Interface changes in a minibinder designed against ParM

The target was the chromosome segregation protein ParM from Enterobacteriaceae, with the sequence: MNNANMLEDGTEHRLERFSRIQKDALVLLLLCKEKGTAIVPFTRLLGFINSVPDCQVVAESNLRKSLKTLQQNGYVWKYRNKNDLTVSFELTSSGELQATSFRVRRLEAWGQADE

The starting minibinder, which served as the first template, had the sequence: MSRRLRFEEEFERDHGPHLEPDPPVVAAVPYEVAGVRIEARVAGEDFLGVQADPPGLSRRVARRVFREFRRLVPGFEVSQDGFFLALEQ

A model of the two together, with the target as the first chain:
């Protein structure tokens, strides 16, 4: 039993904790979706996450691992293009809810609070 | 506001014009395969996605689901690192 880890309020999640990369990826996918692009190629997402202020450069392998975990836990769809075999990602309903919960805090951390 | 644009404004300026509209979803079909509920999607002519509900299938179960799913939807092809990894835990 994880008595030392009972600091949580009892909320149930498929993934109990999210890495910074995972939170950033979810929020960026949400922002892209709001601009009409819900299916985002991996290489574009890698570029977006590395454009976030106050973030260390994210290696391709680290983003791939983070997205694999998100996909395996049902937060993103993974698509493959049949012609060029590129991989793209889209939020699931659970992913959108989770991204929405992170969004305000992540946008504030990325450099602006609204007045 | 010439100093520091809010991230949302900078994101839109720097990346918004380069985002392409999603292809329309052509098919989104639920299946029950090997006792597992899955949803398969085709967007436009080219994007194939599969998601289990619940997610987090073991490798063995994911392989069995993929094998049976291919029989149900002939021509649904994915690379090993794409589709199988999408269904594994």
């Amino acid at each position: 039993m994880n008595n030392a880890n009972m600091l949580e309020d009892g909320t149930e999640h498929r993934l109990e904790r999210f890495s910074r990369i995972q939170k950033d990826a979810l929020v960026l996918l949400l922002l892209c979706k709001e601009k009409g692009t819900a299916i985002v190629p991996f290489t574009r997402l890698l570029g977006f996450i590395n454009s976030v202020p106050d973030c260390q450069v994210v290696a391709e392998s680290n983003l791939r691992k983070s997205l694999k975990t998100l996909q395996q836990n049902g937060y993103v769809w993974k698509y493959r293009n049949k012609n060029d075999l590129t991989v793209s990602f889209e939020l699931t309903s659970s992913g959108e809810l989770q991204a929405t919960s992170f969004r305000v805090r992540r946008l504030e951390a990325w450099g602006q609070a609204d007045e | 506001m010439s100093r520091r644009l809010r991230f949302e404004e900078e994101f839109e300026r720097d990346h918004g014009p380069h985002l392409e509209p999603d292809p329309p979803v052509v098919a989104a079909v639920p299946y029950e395969v090997a006792g597992v509920r899955i949803e398969a999607r085709v967007a436009g002519e080219d994007f194939l996605g599969v998601q289990a509900d619940p997610p987090g299938l073991s490798r063995r179960v994911a392989r069995r689901v993929f094998r049976e799913f291919r029989r149900l939807v002939p021509g649904f092809e994915v690379s090993q690192d794409g589709f199988f990894l999408a269904l594994e835990q």

All structures and effects described here were computed predictions, with no laboratory measurement behind them.

The first variant, R41W in the binder's second strand, was predicted to impair binding. The arginine had lain against target W77 and Y79, hydrogen bonded to Y79 and formed a salt bridge with E90. With tryptophan, the binder could not be placed reliably, and the change was dropped. An indole offers ample packing surface but no charge, so the site probably depended on the polar tip of the arginine.

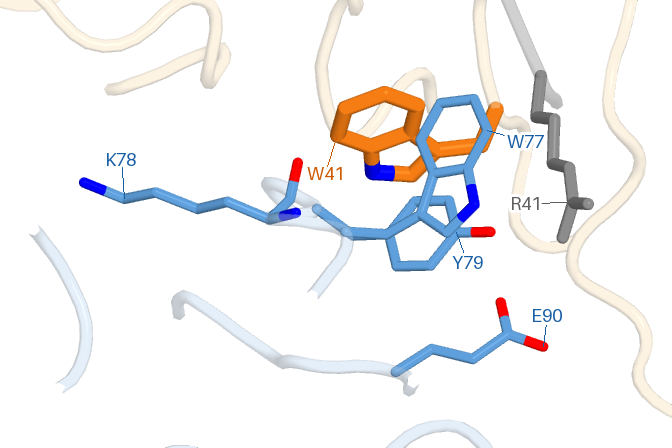
R41W overlaid on the template's pose, with the old side chain in gray, the new one in orange and target W77, K78, Y79 and E90 in blue. Here and below, any dashes link polar atoms that lie close in one sampled model; some don't hold up in repeat predictions, and the text doesn't count them.

L48F, in the third strand, was predicted to be harmless but brought no gain and was not kept. Both residues made the same backbone hydrogen bond with target R80, an interaction that asks little of the side chain. The ring also reached target K82, without evident benefit.

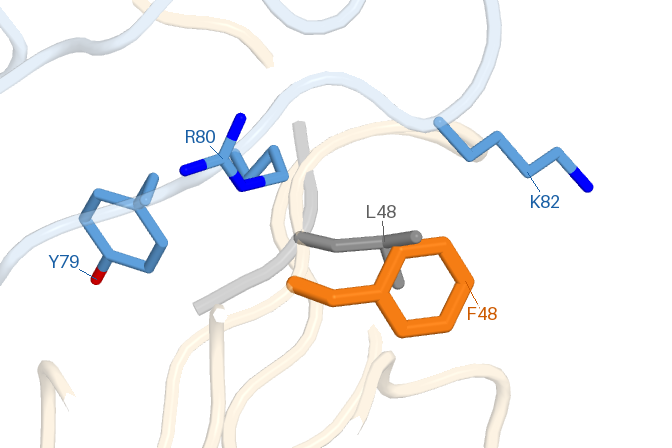
L48F beside target Y79, R80 and K82.

With G82V in the third helix, computed binding went up sharply. Glycine had only grazed target R80, whereas valine packed against target K82 and L85. Nearby, binder E77 gained a backbone hydrogen bond to target K82, and binder L85 met target L85. The branched nonpolar side chain probably filled space that glycine had left empty and helped seat the helix. This variant became the template.

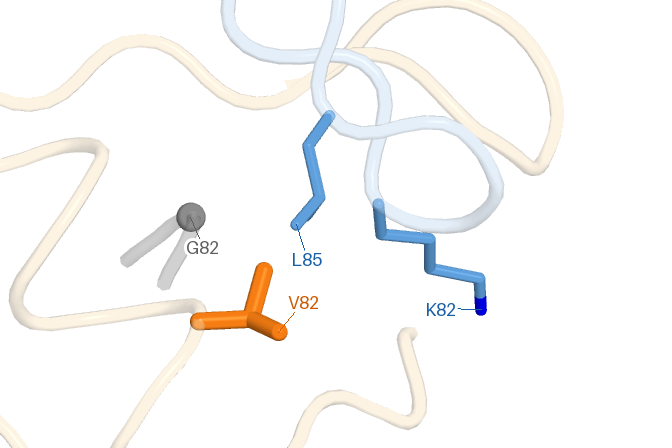
G82V with target K82 and L85, the earlier binder overlaid on the new pose.

Combining F11V in the first helix with R41N was predicted to be very harmful. Binder F11 had occupied a hydrophobic patch formed by target L28, L31, C32 and F48, while R41 had engaged target W77, Y79 and E90. No dependable binding arrangement emerged, and the pair was discarded. Both replacements may have been too short to reach these partners, although their effects could not be separated.

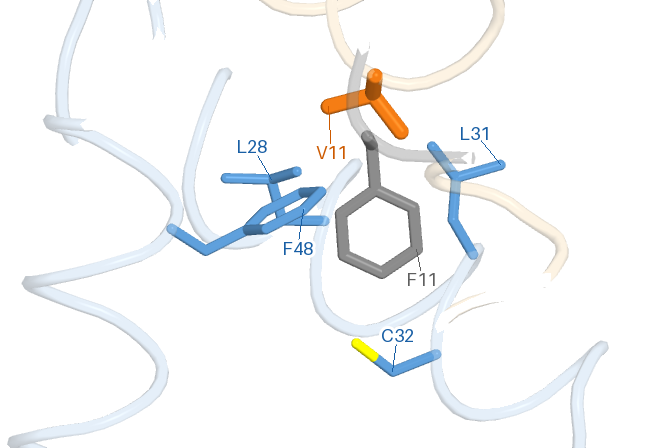
F11V among target L28, L31, C32 and F48.

R41F together with F47L, in neighboring strands, was computed to be strongly unfavorable and was also set aside. In the template, F47 had rested on target I39, Y79 and N81, sharing Y79 with binder R41. The variant's position on the target was uncertain. Like tryptophan, phenylalanine at position 41 could not form a salt bridge with target E90, but the loss of the ring at position 47 may also have contributed.

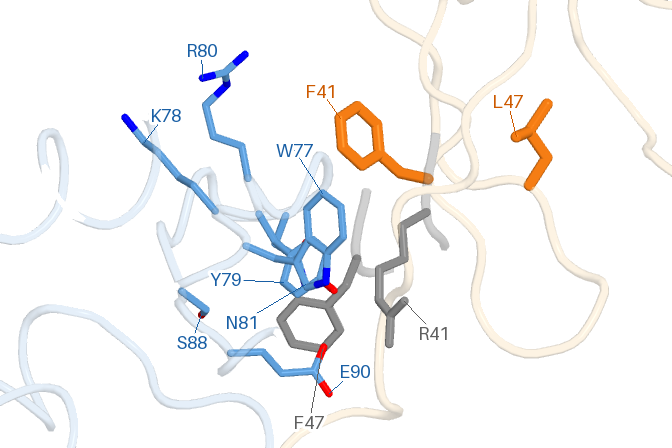
R41F and F47L near target W77, Y79, N81 and E90.

R3E, near the binder's amino terminus, left computed binding essentially unchanged. Arginine had leaned on target W110, while glutamate only brushed target D54. Tolerance of a charge reversal suggested that this loop position contributed little, and the template kept R3.

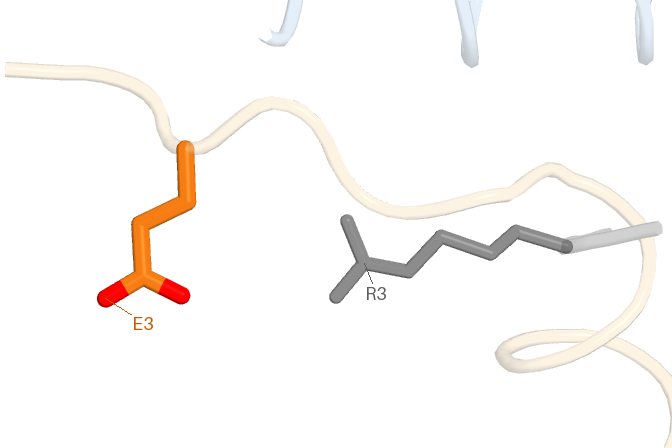
R3E, with the earlier binder overlaid on the new pose.

The first-helix change E8D was predicted to be harmless. Aspartate preserved the salt bridge with target R103 and the contact with target L31, although it no longer packed against R103, and binder L19 lost touch with target C32. The negative charge apparently mattered more than the length of the side chain. With nothing gained, E8 was retained.

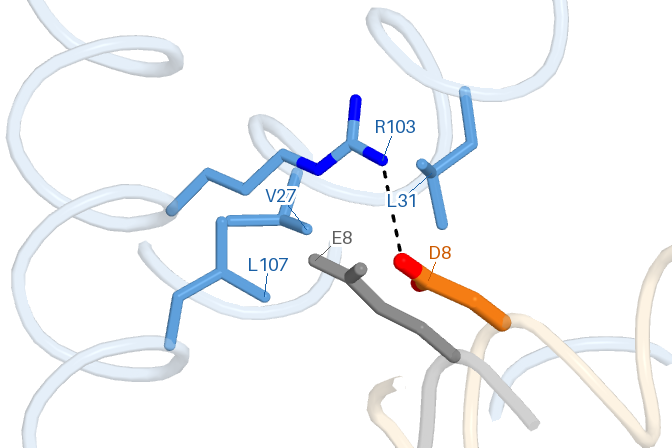
E8D with target V27, L31, R103 and L107.

A variant carrying R37L in the second strand and A52D in the third was predicted to impair binding severely. Neither original residue had made a consistent contact with the target, yet the variant yielded no trustworthy complex. The contacts therefore did not explain the result. One or both changes may have disturbed the binder's own sheet, and neither was carried forward.

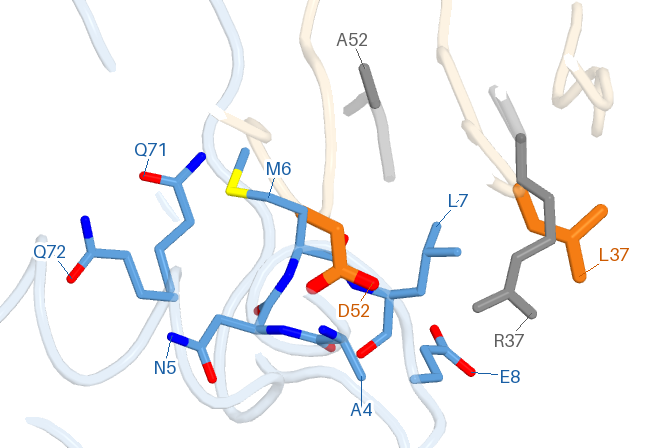
R37L and A52D overlaid on the template's pose, with target A4 through E8, Q71 and Q72.

E39R, in the second strand, was computed to be neutral and was not adopted. Glutamate and arginine both lay against target W77. Their methylene groups could presumably cover the indole about equally well, whichever charge sat at the tip.

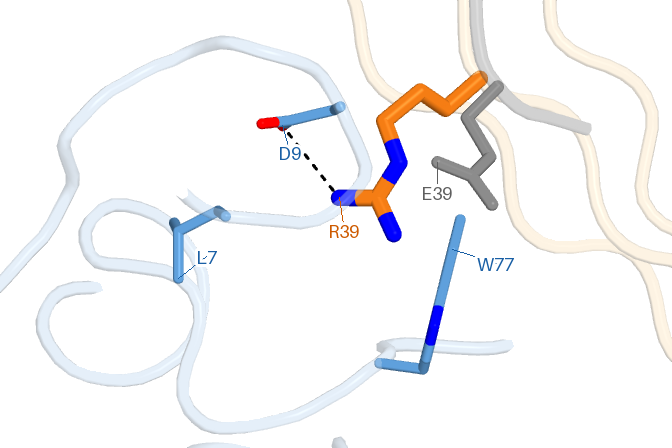
E39R near target L7, D9 and W77.

Computed binding went down steeply with E8R. The template's glutamate had packed against target L31 and R103 and paired with the charge of R103, whereas the variant could not be positioned with confidence. Arginine would have put one positive charge opposite another. Together with the tolerance of aspartate, this pointed to a need for an acidic residue, and E8 stayed.

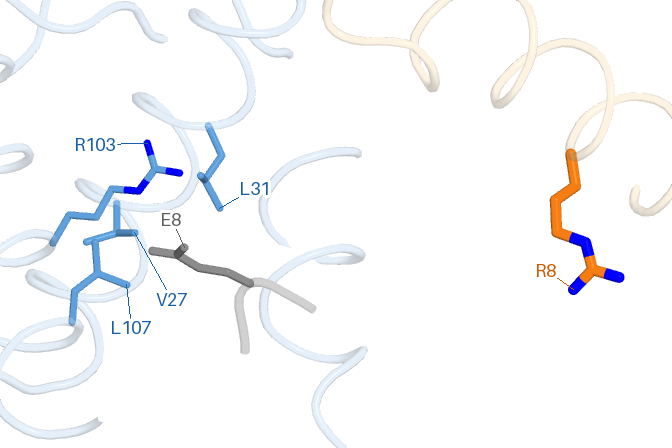
E8R overlaid on the template's pose, with target V27, L31, R103 and L107.

D22S, in the loop after the first helix, was predicted to improve binding and became part of the template. Serine kept the contacts with target T37 and A38 and the hydrogen bonds to the backbone of A38 and I39, while adding packing against target I39 and a backbone hydrogen bond with G36. The binder also shifted, bringing its R3, R4 and F7 against target G111, L107 and W110, respectively, at the cost of some first-helix contacts with target L28, L31 and C32. A small, neutral hydroxyl may have fitted the target loop more easily than a carboxylate. However, aspartate had made the same full set of loop contacts in the starting design, so these were at best a partial explanation.

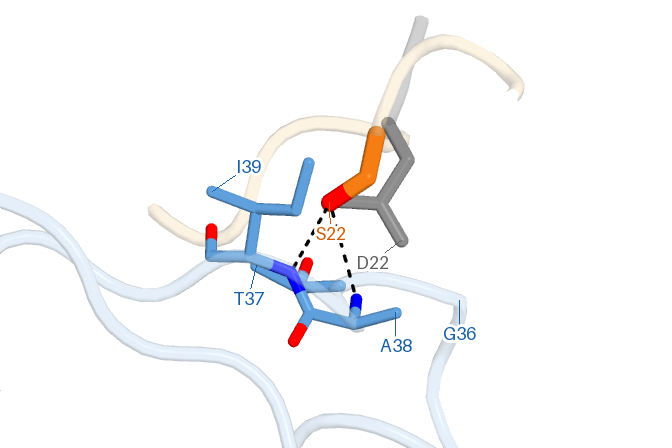
D22S against target G36, T37, A38 and I39.

In the same binder loop, L19F was predicted to be neither helpful nor harmful. Leucine had touched target C32, K35, T37 and F48, and phenylalanine retained all but T37. The extra hydrophobic bulk seemed to offer no advantage, so the template was unchanged.

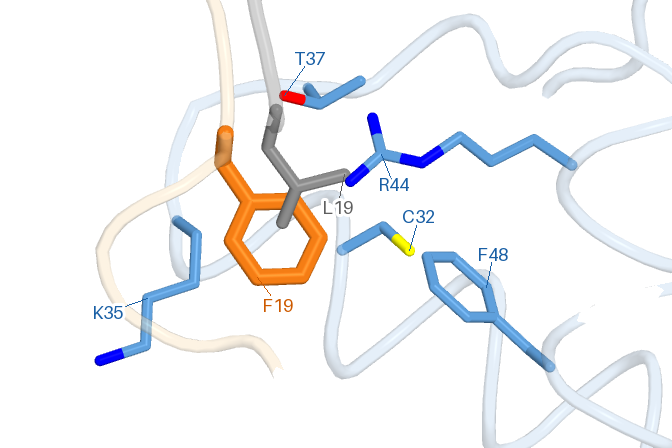
L19F with target C32, K35, T37, R44 and F48.

Computed binding held steady with F11Y, which was not kept. Tyrosine remained on target L28 and F48 and exchanged L31 for C32 as the binder shifted, and the amino-terminal contacts gained with D22S disappeared. The patch appeared able to accommodate a hydroxyl on the ring.

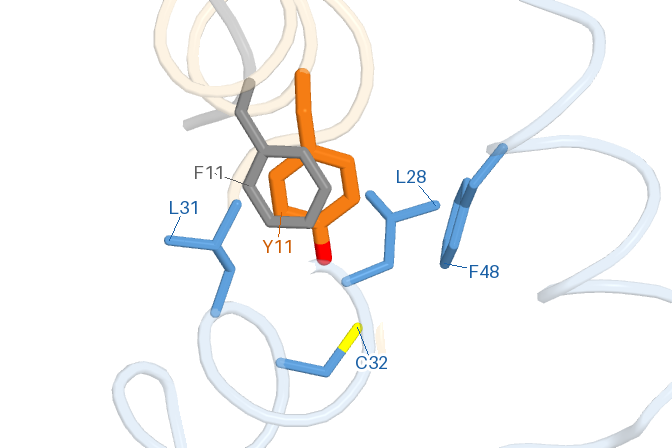
F11Y among target L28, L31, C32 and F48.

L19Y was predicted to be harmless, with no improvement to carry forward. Of leucine's partners, tyrosine retained only target K35. Meanwhile, binder F7 and F11 regained contact with target L28 and C32, respectively, which may have offset the reduced packing in the loop.

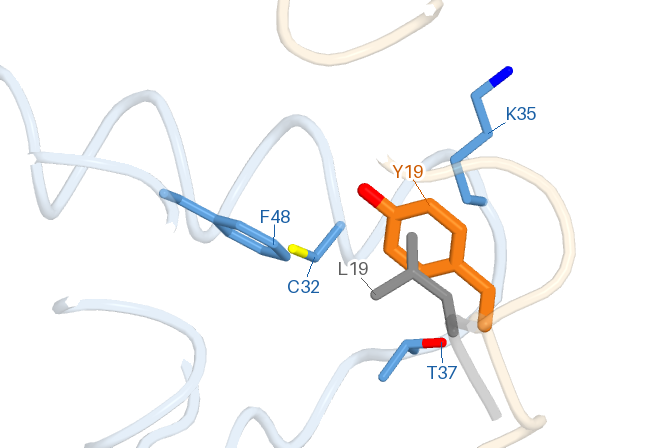
L19Y beside target C32, K35, T37 and F48.

H15N, in the first helix, made little difference to computed binding. Asparagine rested on target F48 as histidine had, suggesting that this contact did not require a ring. Other contacts around the helix were redistributed, and the template kept H15.

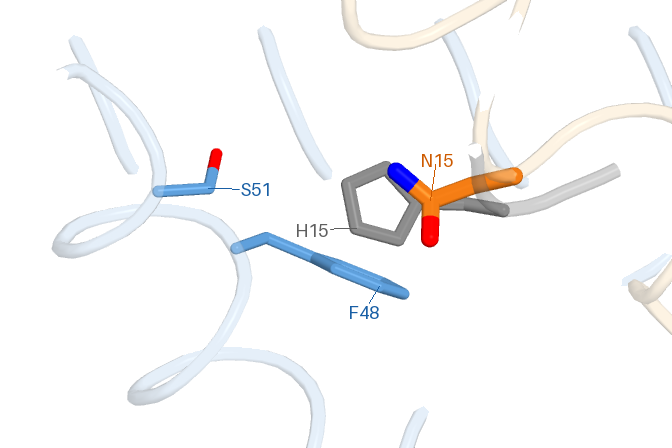
H15N with target F48 and S51.

F11L was computed to be neutral and was not retained. Leucine lost target L28 but packed against L31, C32 and F48, and its backbone hydrogen bonded to target K35. Aromaticity thus seemed dispensable when a sizeable nonpolar side chain covered the patch. Whether the smaller valine would suffice remained unknown, because it had been tested only alongside R41N.

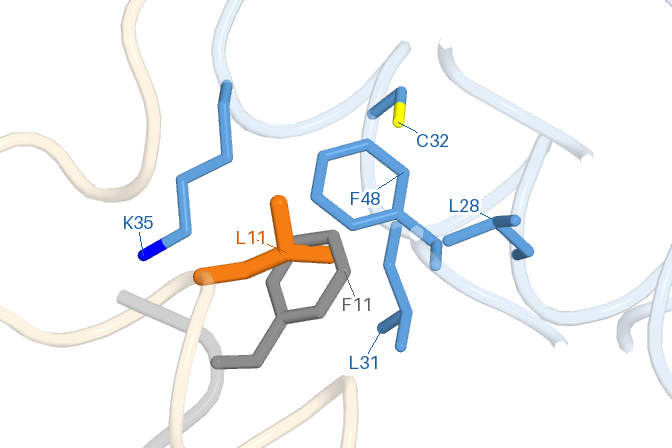
F11L among target L28, L31, C32, K35 and F48.

The pairing of E10L in the first helix with G49A in the third strand was predicted to be helpful, and both changes were kept. Glutamate had lacked a stable partner on the target, whereas leucine packed against target V52 and P53. Glycine had merely skimmed target K78 and Y79, whereas alanine settled against W77 and Y79. Binder R6 also gained a salt bridge with target D54, and binder L5 replaced F7 on target W110. Each change put a nonpolar group beside nonpolar target surface, a plausible source of the gain, but neither could be credited alone.

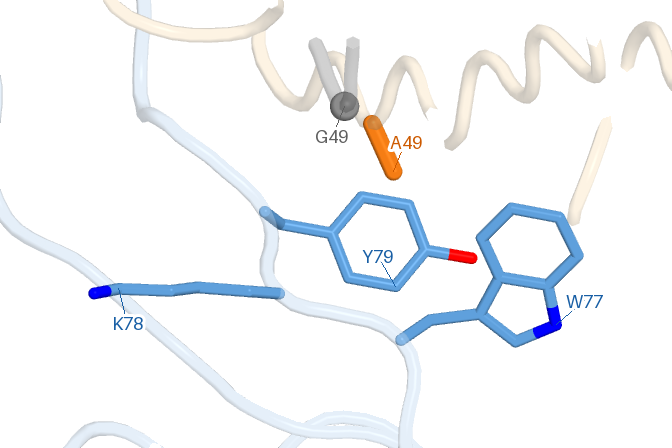
G49A beside target W77, K78 and Y79.

The best design overall combined E10L, D22S, G49A and G82V and was predicted to bind far better than the starting design. Its sequence was: MSRRLRFEELFERDHGPHLEPSPPVVAAVPYEVAGVRIEARVAGEDFLAVQADPPGLSRRVARRVFREFRRLVPGFEVSQDVFFLALEQ

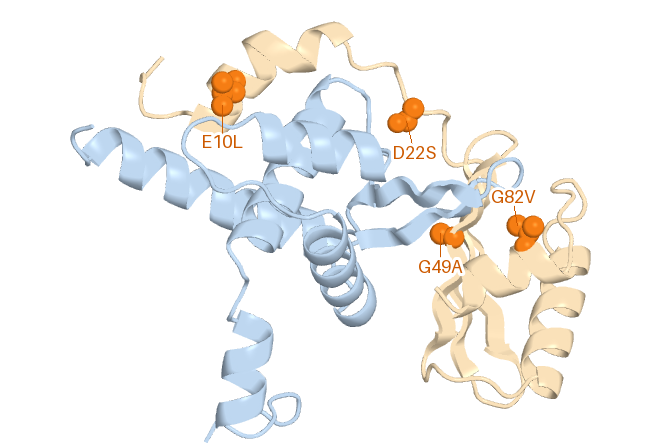
The final complex, with the target in pale blue, the binder in pale orange and the side chains that differ from the start as orange spheres.

Taken together, the predictions favored a binder that engaged both the helices and the strands of ParM. On the helical side, they favored a sizeable hydrophobic residue at binder position 11 (phenylalanine, tyrosine or leucine) against the patch around target F48, and an acidic residue at position 8 opposite target R103. Along the strands, they favored arginine at binder position 41 facing target Y79 and E90, with binder F47 alongside, backbone pairing through positions 46 and 48, and valine over glycine at position 82. Serine was preferred to aspartate at position 22 against the target loop, and leucine at 10 with alanine at 49 was favorable as a pair. Binder positions 3, 15, 19, 39 and 48 tolerated the side chains tried without benefiting from them. The predictions argued against a positive charge at position 8, against replacing R41, and against combining R37L with A52D.